# Designing a minibinder against a Halobacteriovorax thioesterase

Target thioesterase: MDRVKFKIQGRTFFSWSLELHVEHMNYGNHLANDKVLTLCHEARVRWLRENNHTELDIDGKALIQADAMIMYKSQGYVGDSIQIDLSLGEFNSKSFSLYYSISNTESGAEIARVKTALLFFDYQTQSITSASSSFLDYLKEIKEREL

Starting binder, 65 residues: DDGFPLRAFEKDGRWRIRNPETGLRAAYPLDATVTVTDGDAFRTIVVNDPAKKYPHVFVAPRKLN

A model of the two together, with the target as the first chain:
């Protein structure tokens, strides 16, 4: 924990692939920091949608991102075919972490590792809340399947 | 107190990156460059550790309520 390296703890349970475009680049013609988080956000939304959820509605509860950490490993460029692999980190009734591995599918090079801390949120009360028992059971199934 | 839970500070000869709301913790040698940038809604902390080729980046919003 006091060291800057973190290991992705689980096996991949969801993947999303895309080609990098000009809009993903910064002025230096490299993948921008805010675009890394946007791509991870898109992957998370796609995962939730595949399970009939949205970030505004997981059995009546929303998700908010409490923080993120990006560890860059290499650069991404226009035209690169990339894949974002999701794995489940620690979780409890109010929160879970997702890890993201972003890699070039042709070279196999890892571009970045990302961790997001996510909280269940109730917009009506403007407060942190608990996930449904059904969604918590689903997260437990993901963790068991990864073993 | 500036309303951001994500913080960078020096302690025990190391840079410390902490977020008490999430339990996020990281440490870097003092020769790392730590840059804190506050936007309207988010704090970004960029750490350039001379032993690493690429930076580490931390992002978090202001405290809830």
């Amino acid at each position: 924990m006091d060291r800057v390296k973190f290991k992705i703890q689980g096996r991949t349970f969801f993947s999303w692939s895309l080609e990098l475009h000009v809009e993903h680049m910064n002025y230096g013609n490299h993948l921008a920091n805010d675009k890394v988080l946007t791509l991870c956000h898109e992957a998370r939304v796609r995962w939730l949608r595949e399970n009939n959820h949205t970030e505004l509605d997981i059995d009546g509860k929303a998700l908010i991102q409490a923080d993120a950490m990006i560890m860059y490993k290499s650069q991404g460029y226009v035209g690169d075919s990339i894949q974002i692999d999701l794995s489940l980190g620690e979780f409890n009734s109010k929160s879970f972490s997702l890890y993201y591995s972003i890699s070039n599918t042709e070279s196999g090079a890892e571009i970045a590792r990302v961790k997001t801390a996510l909280l269940f949120f109730d917009y009506q009360t403007q407060s942190i809340t608990s996930a449904s028992s059904s969604f918590l059971d689903y997260l437990k199934e993901i963790k068991e399947r990864e073993l | 107190d500036d309303g951001f839970p994500l913080r960078a500070f020096e302690k025990d000869g190391r840079w410390r990156i902490r977020n008490p709301e999430t339990g996020l913790r990281a440490a870097y040698p003092l020769d790392a460059t730590v840059t804190v940038t506050d936007g309207d809604a988010f704090r970004t902390i960029v750490v350039n550790d001379p032993a690493k080729k690429y930076p580490h980046v931390f992002v978090a919003p202001r405290k809830l309520n």

The site centres on a target strand running from Ile64 to Tyr72. The binder's sixth strand pairs with it through backbone hydrogen bonds, while binder side chains meet the target's Asp67, Met69 and Met71. Alongside lies the target's N-terminal loop, which mixes charged residues (Asp2, Arg3, Lys5) with nonpolar ones (Met1, Val4).

All structures here, and all gains or losses in binding, are computed rather than measured. Each variant mutates the binder and is compared with the baseline, the best design so far.

## The paired strand and its neighbouring loop

What does F58R do in the binder's sixth strand? Computed binding goes down sharply. Phe58 rests against target Met69, whereas the arginine variant cannot be placed reliably on the target. A charged group probably suits this nonpolar contact poorly, and the starting design remains the baseline.

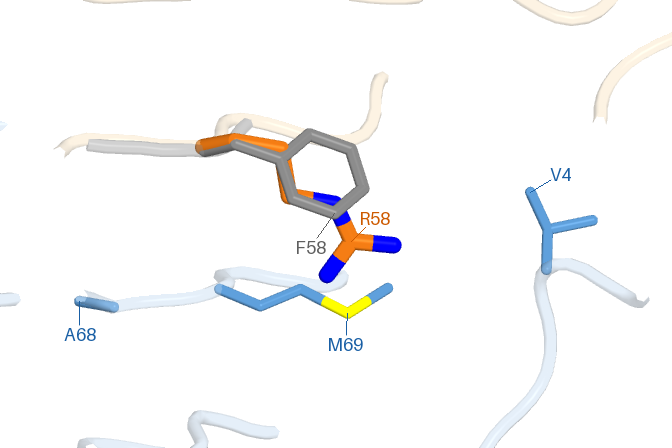
F58R, laid onto the earlier design's pose, with the old side chain gray, the new one orange and target Val4, Ala68 and Met69 blue. Throughout, dashed lines are the polar contacts of just the one model drawn; only those that persist from model to model count as bonds in the text.

How does the charge reversal K52E fare in the preceding loop? It is predicted to strengthen binding and becomes the baseline. Lys52 has no lasting partner, while glutamate just reaches target Arg3. Binder Arg14 also gains a salt bridge to target Asp2, and binder Phe58 meets target Val4. Replacing a positive charge near Arg3 with a negative one plausibly helps.

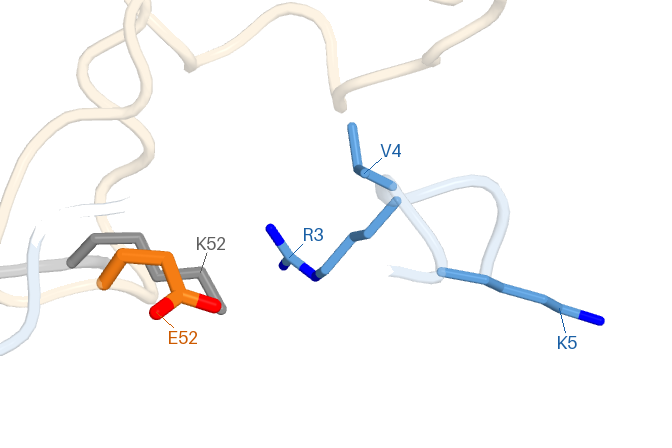
K52E beside target Arg3, Val4 and Lys5.

What follows when A60N puts an amide in the sixth strand? Predicted binding is greatly reduced, so alanine stays. Ala60 sits against target Asp67; asparagine instead hydrogen-bonds to the backbone of target Ala66. Farther along, binder Pro55 loses its backbone bond to target Tyr72, suggesting that the larger side chain disturbs the pairing.

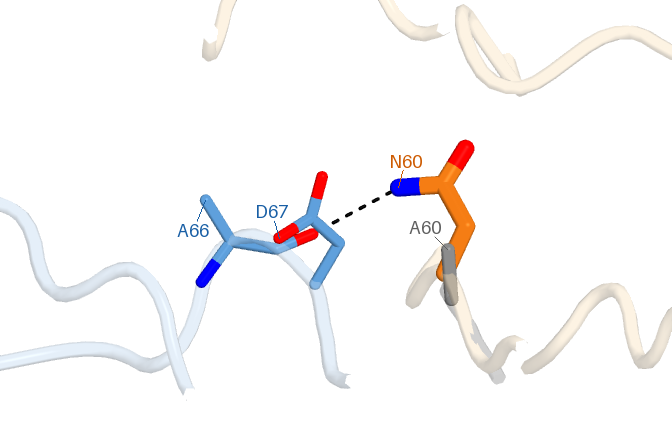
A60N with target Ala66 and Asp67.

What is the combined effect of R7T, K53E and P61R? The predicted effect is positive, and all three enter the baseline. Binder positions 7, in the first strand, and 53, in a loop, make no persistent target contact before or after. Pro61 only grazes target Gln65 and Ala66, but arginine lies against target Ile64 and Ala66 and forms a backbone hydrogen bond with the latter. Proline lacks a backbone NH, so replacing it may extend the pairing, although this variant cannot separate the three mutations.

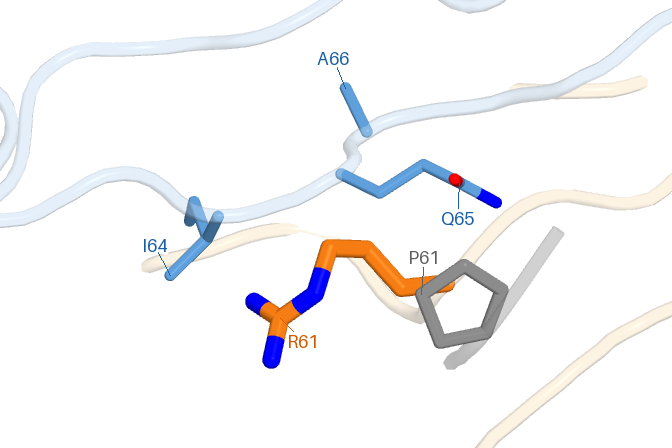
P61R with target Ile64, Gln65 and Ala66.

How does A60S compare with the baseline? Predicted binding is essentially unchanged, and alanine is retained. Serine trades alanine's packing against target Asp67 for light contact with that residue and target Ala66. Taken with the asparagine result, this suggests that small size matters here.

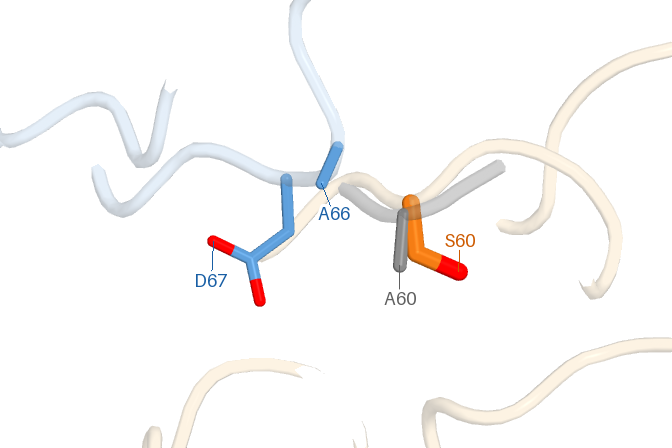
A60S next to target Ala66 and Asp67.

What happens when R61Y places a ring in the sixth strand? Computed binding goes down. Tyrosine keeps the backbone bond to target Ala66 but loses arginine's packing against target Ile64 and Ala66. The rigid ring may fit this surface less readily, and Arg61 stays.

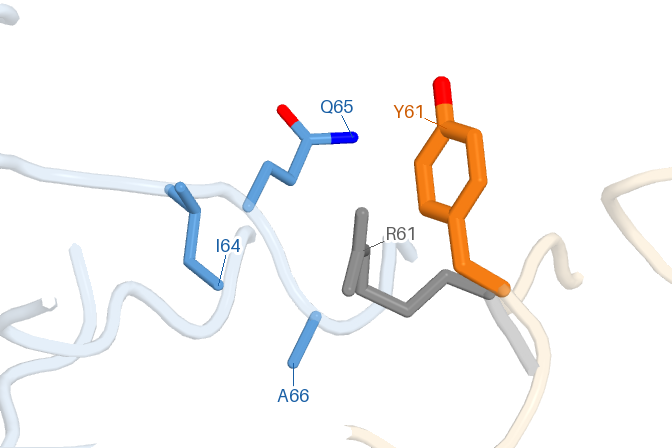
R61Y near target Ile64, Gln65 and Ala66.

And if R61A trims that side chain to a methyl group? This variant is expected to be a weaker binder and is set aside. Again the backbone bond to target Ala66 survives without the packing, and binder Pro55 loses its bond to target Tyr72. The side chain at 61 therefore seems to contribute as well as the backbone.

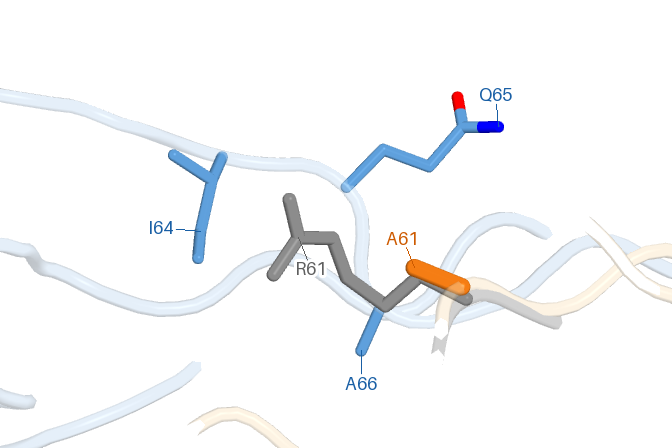
R61A alongside target Ile64, Gln65 and Ala66.

## The target's N-terminal loop and the ends of the pairing

What do R14L, A27L and E52D do together? Computed binding holds about level, and none is kept. In the second strand, Leu14 only brushes target Met1, where arginine packs against target Met1 and Asp2. In the third, Leu27 turns alanine's faint contacts into packing against target Asp2. Asp52 forms a salt bridge with target Arg3, whereas this baseline's Glu52 has no steady partner. The gains and losses may cancel.

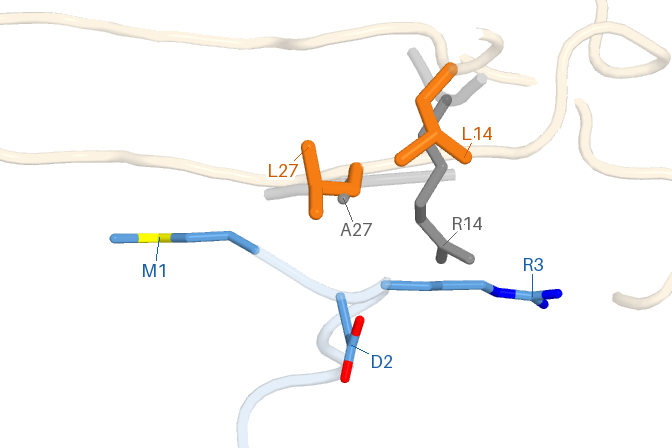
A27L and R14L with target Met1, Asp2 and Arg3.

How does the binder respond to R61G? The predicted effect is strongly negative, so arginine remains. Glycine loses both the packing and the backbone bond, scarcely reaching target Ala66. At the pairing's other end, binder Tyr54 and Pro55 lose contacts with target Gln75 and Tyr72, respectively. Glycine's flexibility probably loosens the strand.

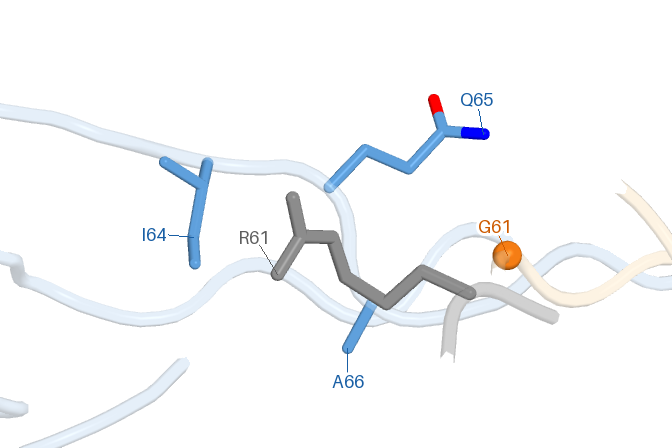
R61G facing target Ile64, Gln65 and Ala66.

What does H56D change at the start of the sixth strand? Predicted binding is improved, making this the new baseline. Histidine lies against target Met71; aspartate keeps that contact, adds target Met69 and forms a salt bridge with target Lys5. Binder Leu24 also gains contact with target Met69, and binder Ala27 gains packing and a backbone bond with target Val4. The new charge pair may help hold the target's N-terminal loop against the binder.

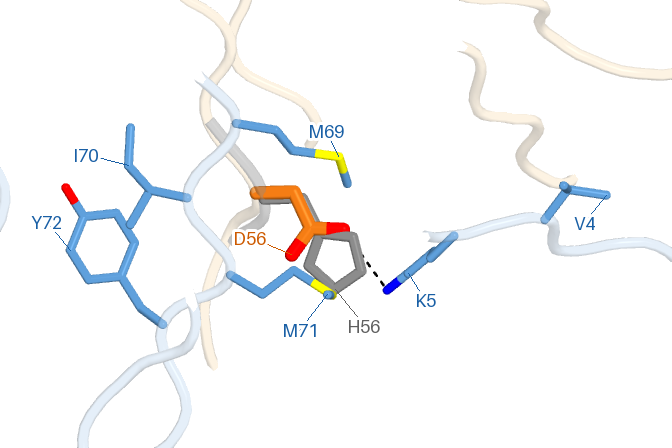
H56D among target Val4, Lys5 and Met69 through Tyr72.

## Contacts flanking the paired strand

What comes of T22F, in the loop after the binder's second strand? Computed binding falls steeply, and threonine stays. Thr22 hydrogen-bonds to target Asp67 and nestles against it and target Ala117. Phenylalanine touches more of the target, including Met69 and Lys115, but cannot make that hydrogen bond. Binder Pro55 also loses its bond to target Tyr72. Broader contact apparently fails to offset the missing hydroxyl and the added bulk.

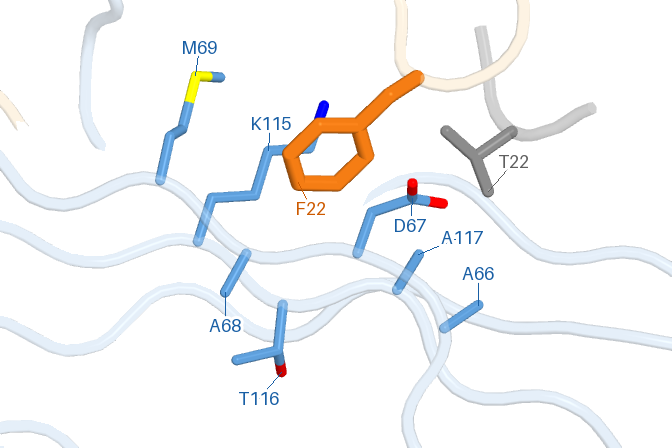
T22F with target Ala66 through Met69 and Lys115 through Ala117.

Where do A27K, D49Y and F58I leave the design? They are predicted to weaken binding and are dropped. Lys27 loses alanine's packing and backbone bond with target Val4. Tyr49, in a loop, touches target Arg3 without the salt bridge that Asp49 makes, while Ile58 preserves contact with target Met69. Binder Glu52 and Asp56 now pair with target Arg3, and Asp56 leaves target Lys5. No single mutation can be blamed.

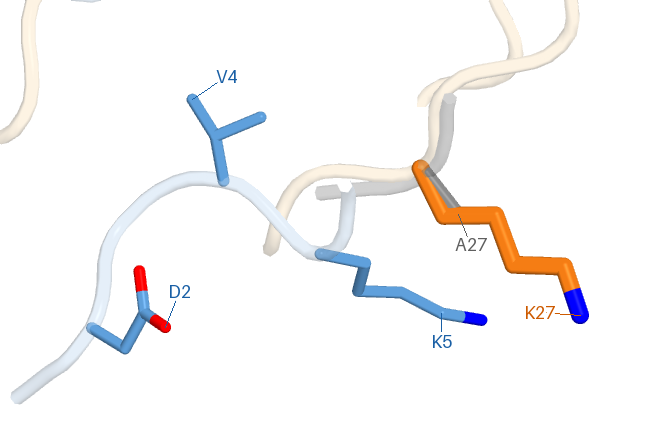
A27K near target Asp2, Val4 and Lys5.

What does D49Q do alone? Predicted binding is reduced, so the baseline stands. Neutral glutamine gives up the salt bridge with target Arg3 and touches target Met1 instead. The binder's third strand also loses packing against target Val4, Lys5 and Met69. Although other contacts appear, the result suggests that the negative charge at 49 is useful.

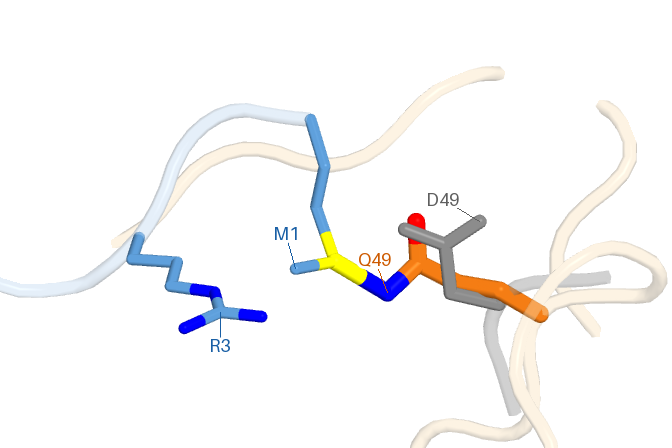
D49Q with target Met1 and Arg3.

How do R25Q, D49L and F58Y fare as a set? Computed binding goes down, and none is carried forward. Gln25, in the third strand, loses arginine's slight contact with target Val4, while Tyr58 still meets target Met69. Leu49 touches target Arg3 but cannot form a salt bridge, and binder Asp56 loses its bridge to target Lys5. This fits a role for Asp49, though the other mutations may contribute.

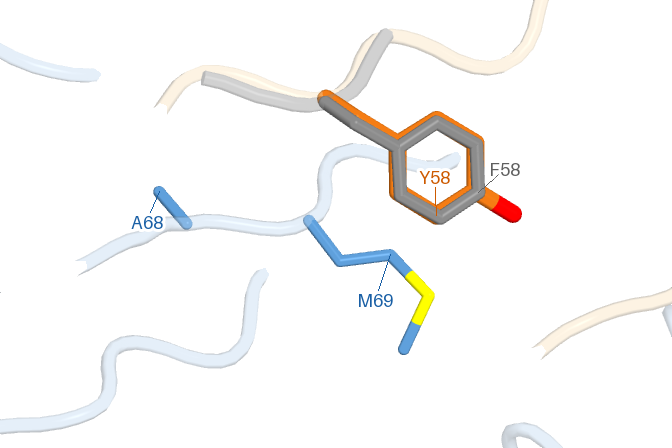
F58Y beside target Ala68 and Met69.

## The target strand from Ile64 to Met69

What results from L24E, A26V and R61P? The variant is expected to be a much weaker binder and is discarded. In the third strand, Glu24 exchanges leucine's packing against target Asp67 and Met69 for a salt bridge with target Lys115, and Val26 makes firmer contact with target Met69. Pro61 loses arginine's packing and its backbone bond to target Ala66, while binder Ala27 lets go of target Val4. Together, the losses seem to outweigh the new contacts.

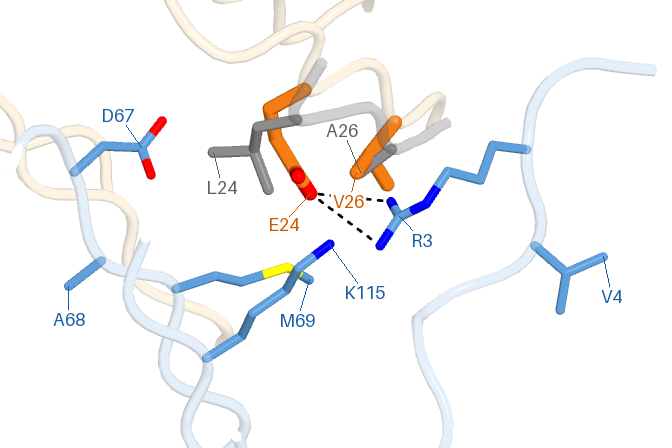
L24E and A26V with target Arg3, Val4, Asp67, Ala68, Met69 and Lys115.

What if R61D reverses the charge at position 61? Predicted binding is greatly reduced, and Arg61 stays. Aspartate keeps no steady hold on target Ile64 or Ala66, the binder shifts, and its Leu24 leaves target Asp67 and Met69. A short, charged side chain that favors strands poorly is probably ill suited to this nonpolar patch.

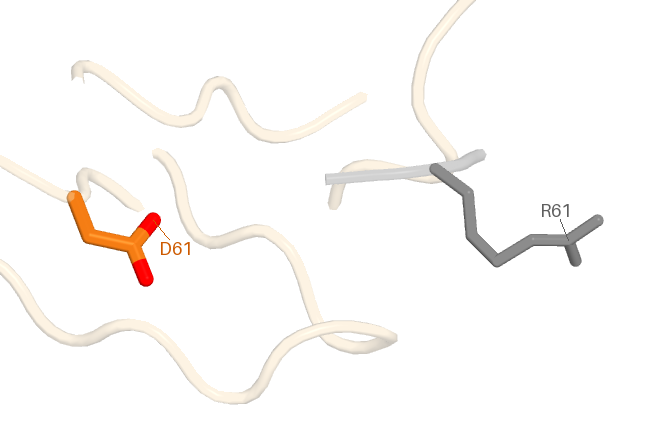
R61D, with the baseline binder laid onto the variant's pose and no target residues drawn.

What does the branched side chain of R61V bring? Computed binding stays about the same, leaving the baseline in place. Valine lacks arginine's contact with target Ile64 but keeps both the backbone bond and the packing at target Ala66. That combination, more than positive charge, appears to be what this position needs.

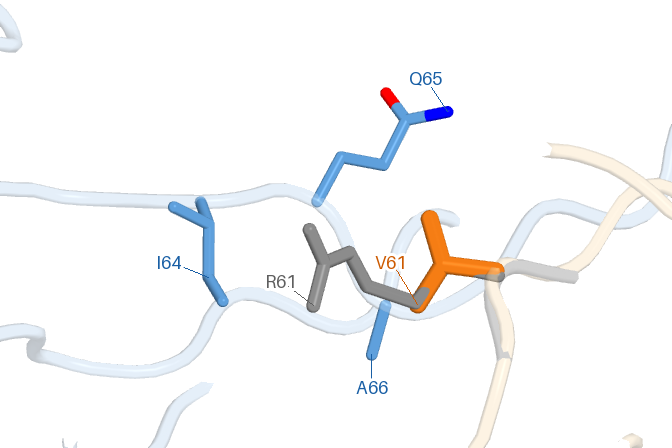
R61V with target Ile64, Gln65 and Ala66.

## The whole interface

The best design carries R7T, K52E, K53E, H56D and P61R. It is predicted to bind far more strongly than the starting binder, with a confidently modelled interface.

Its sequence: DDGFPLTAFEKDGRWRIRNPETGLRAAYPLDATVTVTDGDAFRTIVVNDPAEEYPDVFVARRKLN

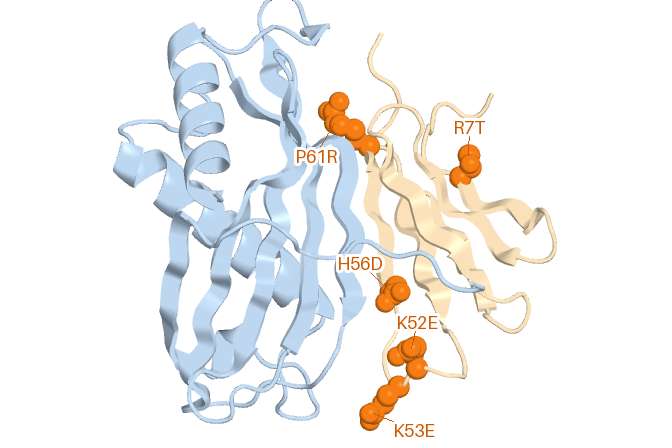
The final complex, with the target pale blue, the binder pale orange and the side chains that differ from the start as orange spheres.

The predictions favor a binder that pairs along the target strand, with backbone bonds from its residues 55, 57, 59 and 61 to target Tyr72, Ile70, Ala68 and Ala66. Position 58 suits a nonpolar side chain such as phenylalanine against target Met69, position 60 a small one such as alanine or serine, and position 61 arginine or valine, which both pack against target Ala66. Binder Tyr54 and Leu64 add packing at either end, though neither is varied here.

Beside the strand, the predictions favor aspartates at binder positions 49 and 56, facing target Arg3 and Lys5, along with an acidic residue at 52 and a threonine at 22 to hydrogen-bond with target Asp67. Binder Leu24 and Ala27 also contact the target, but are mutated only in combinations. The choices to avoid, by these predictions, are arginine at 58, asparagine at 60, a bulky ring at 22, loss of the charge at 49, and tyrosine, alanine, probably proline, and especially glycine or aspartate at 61.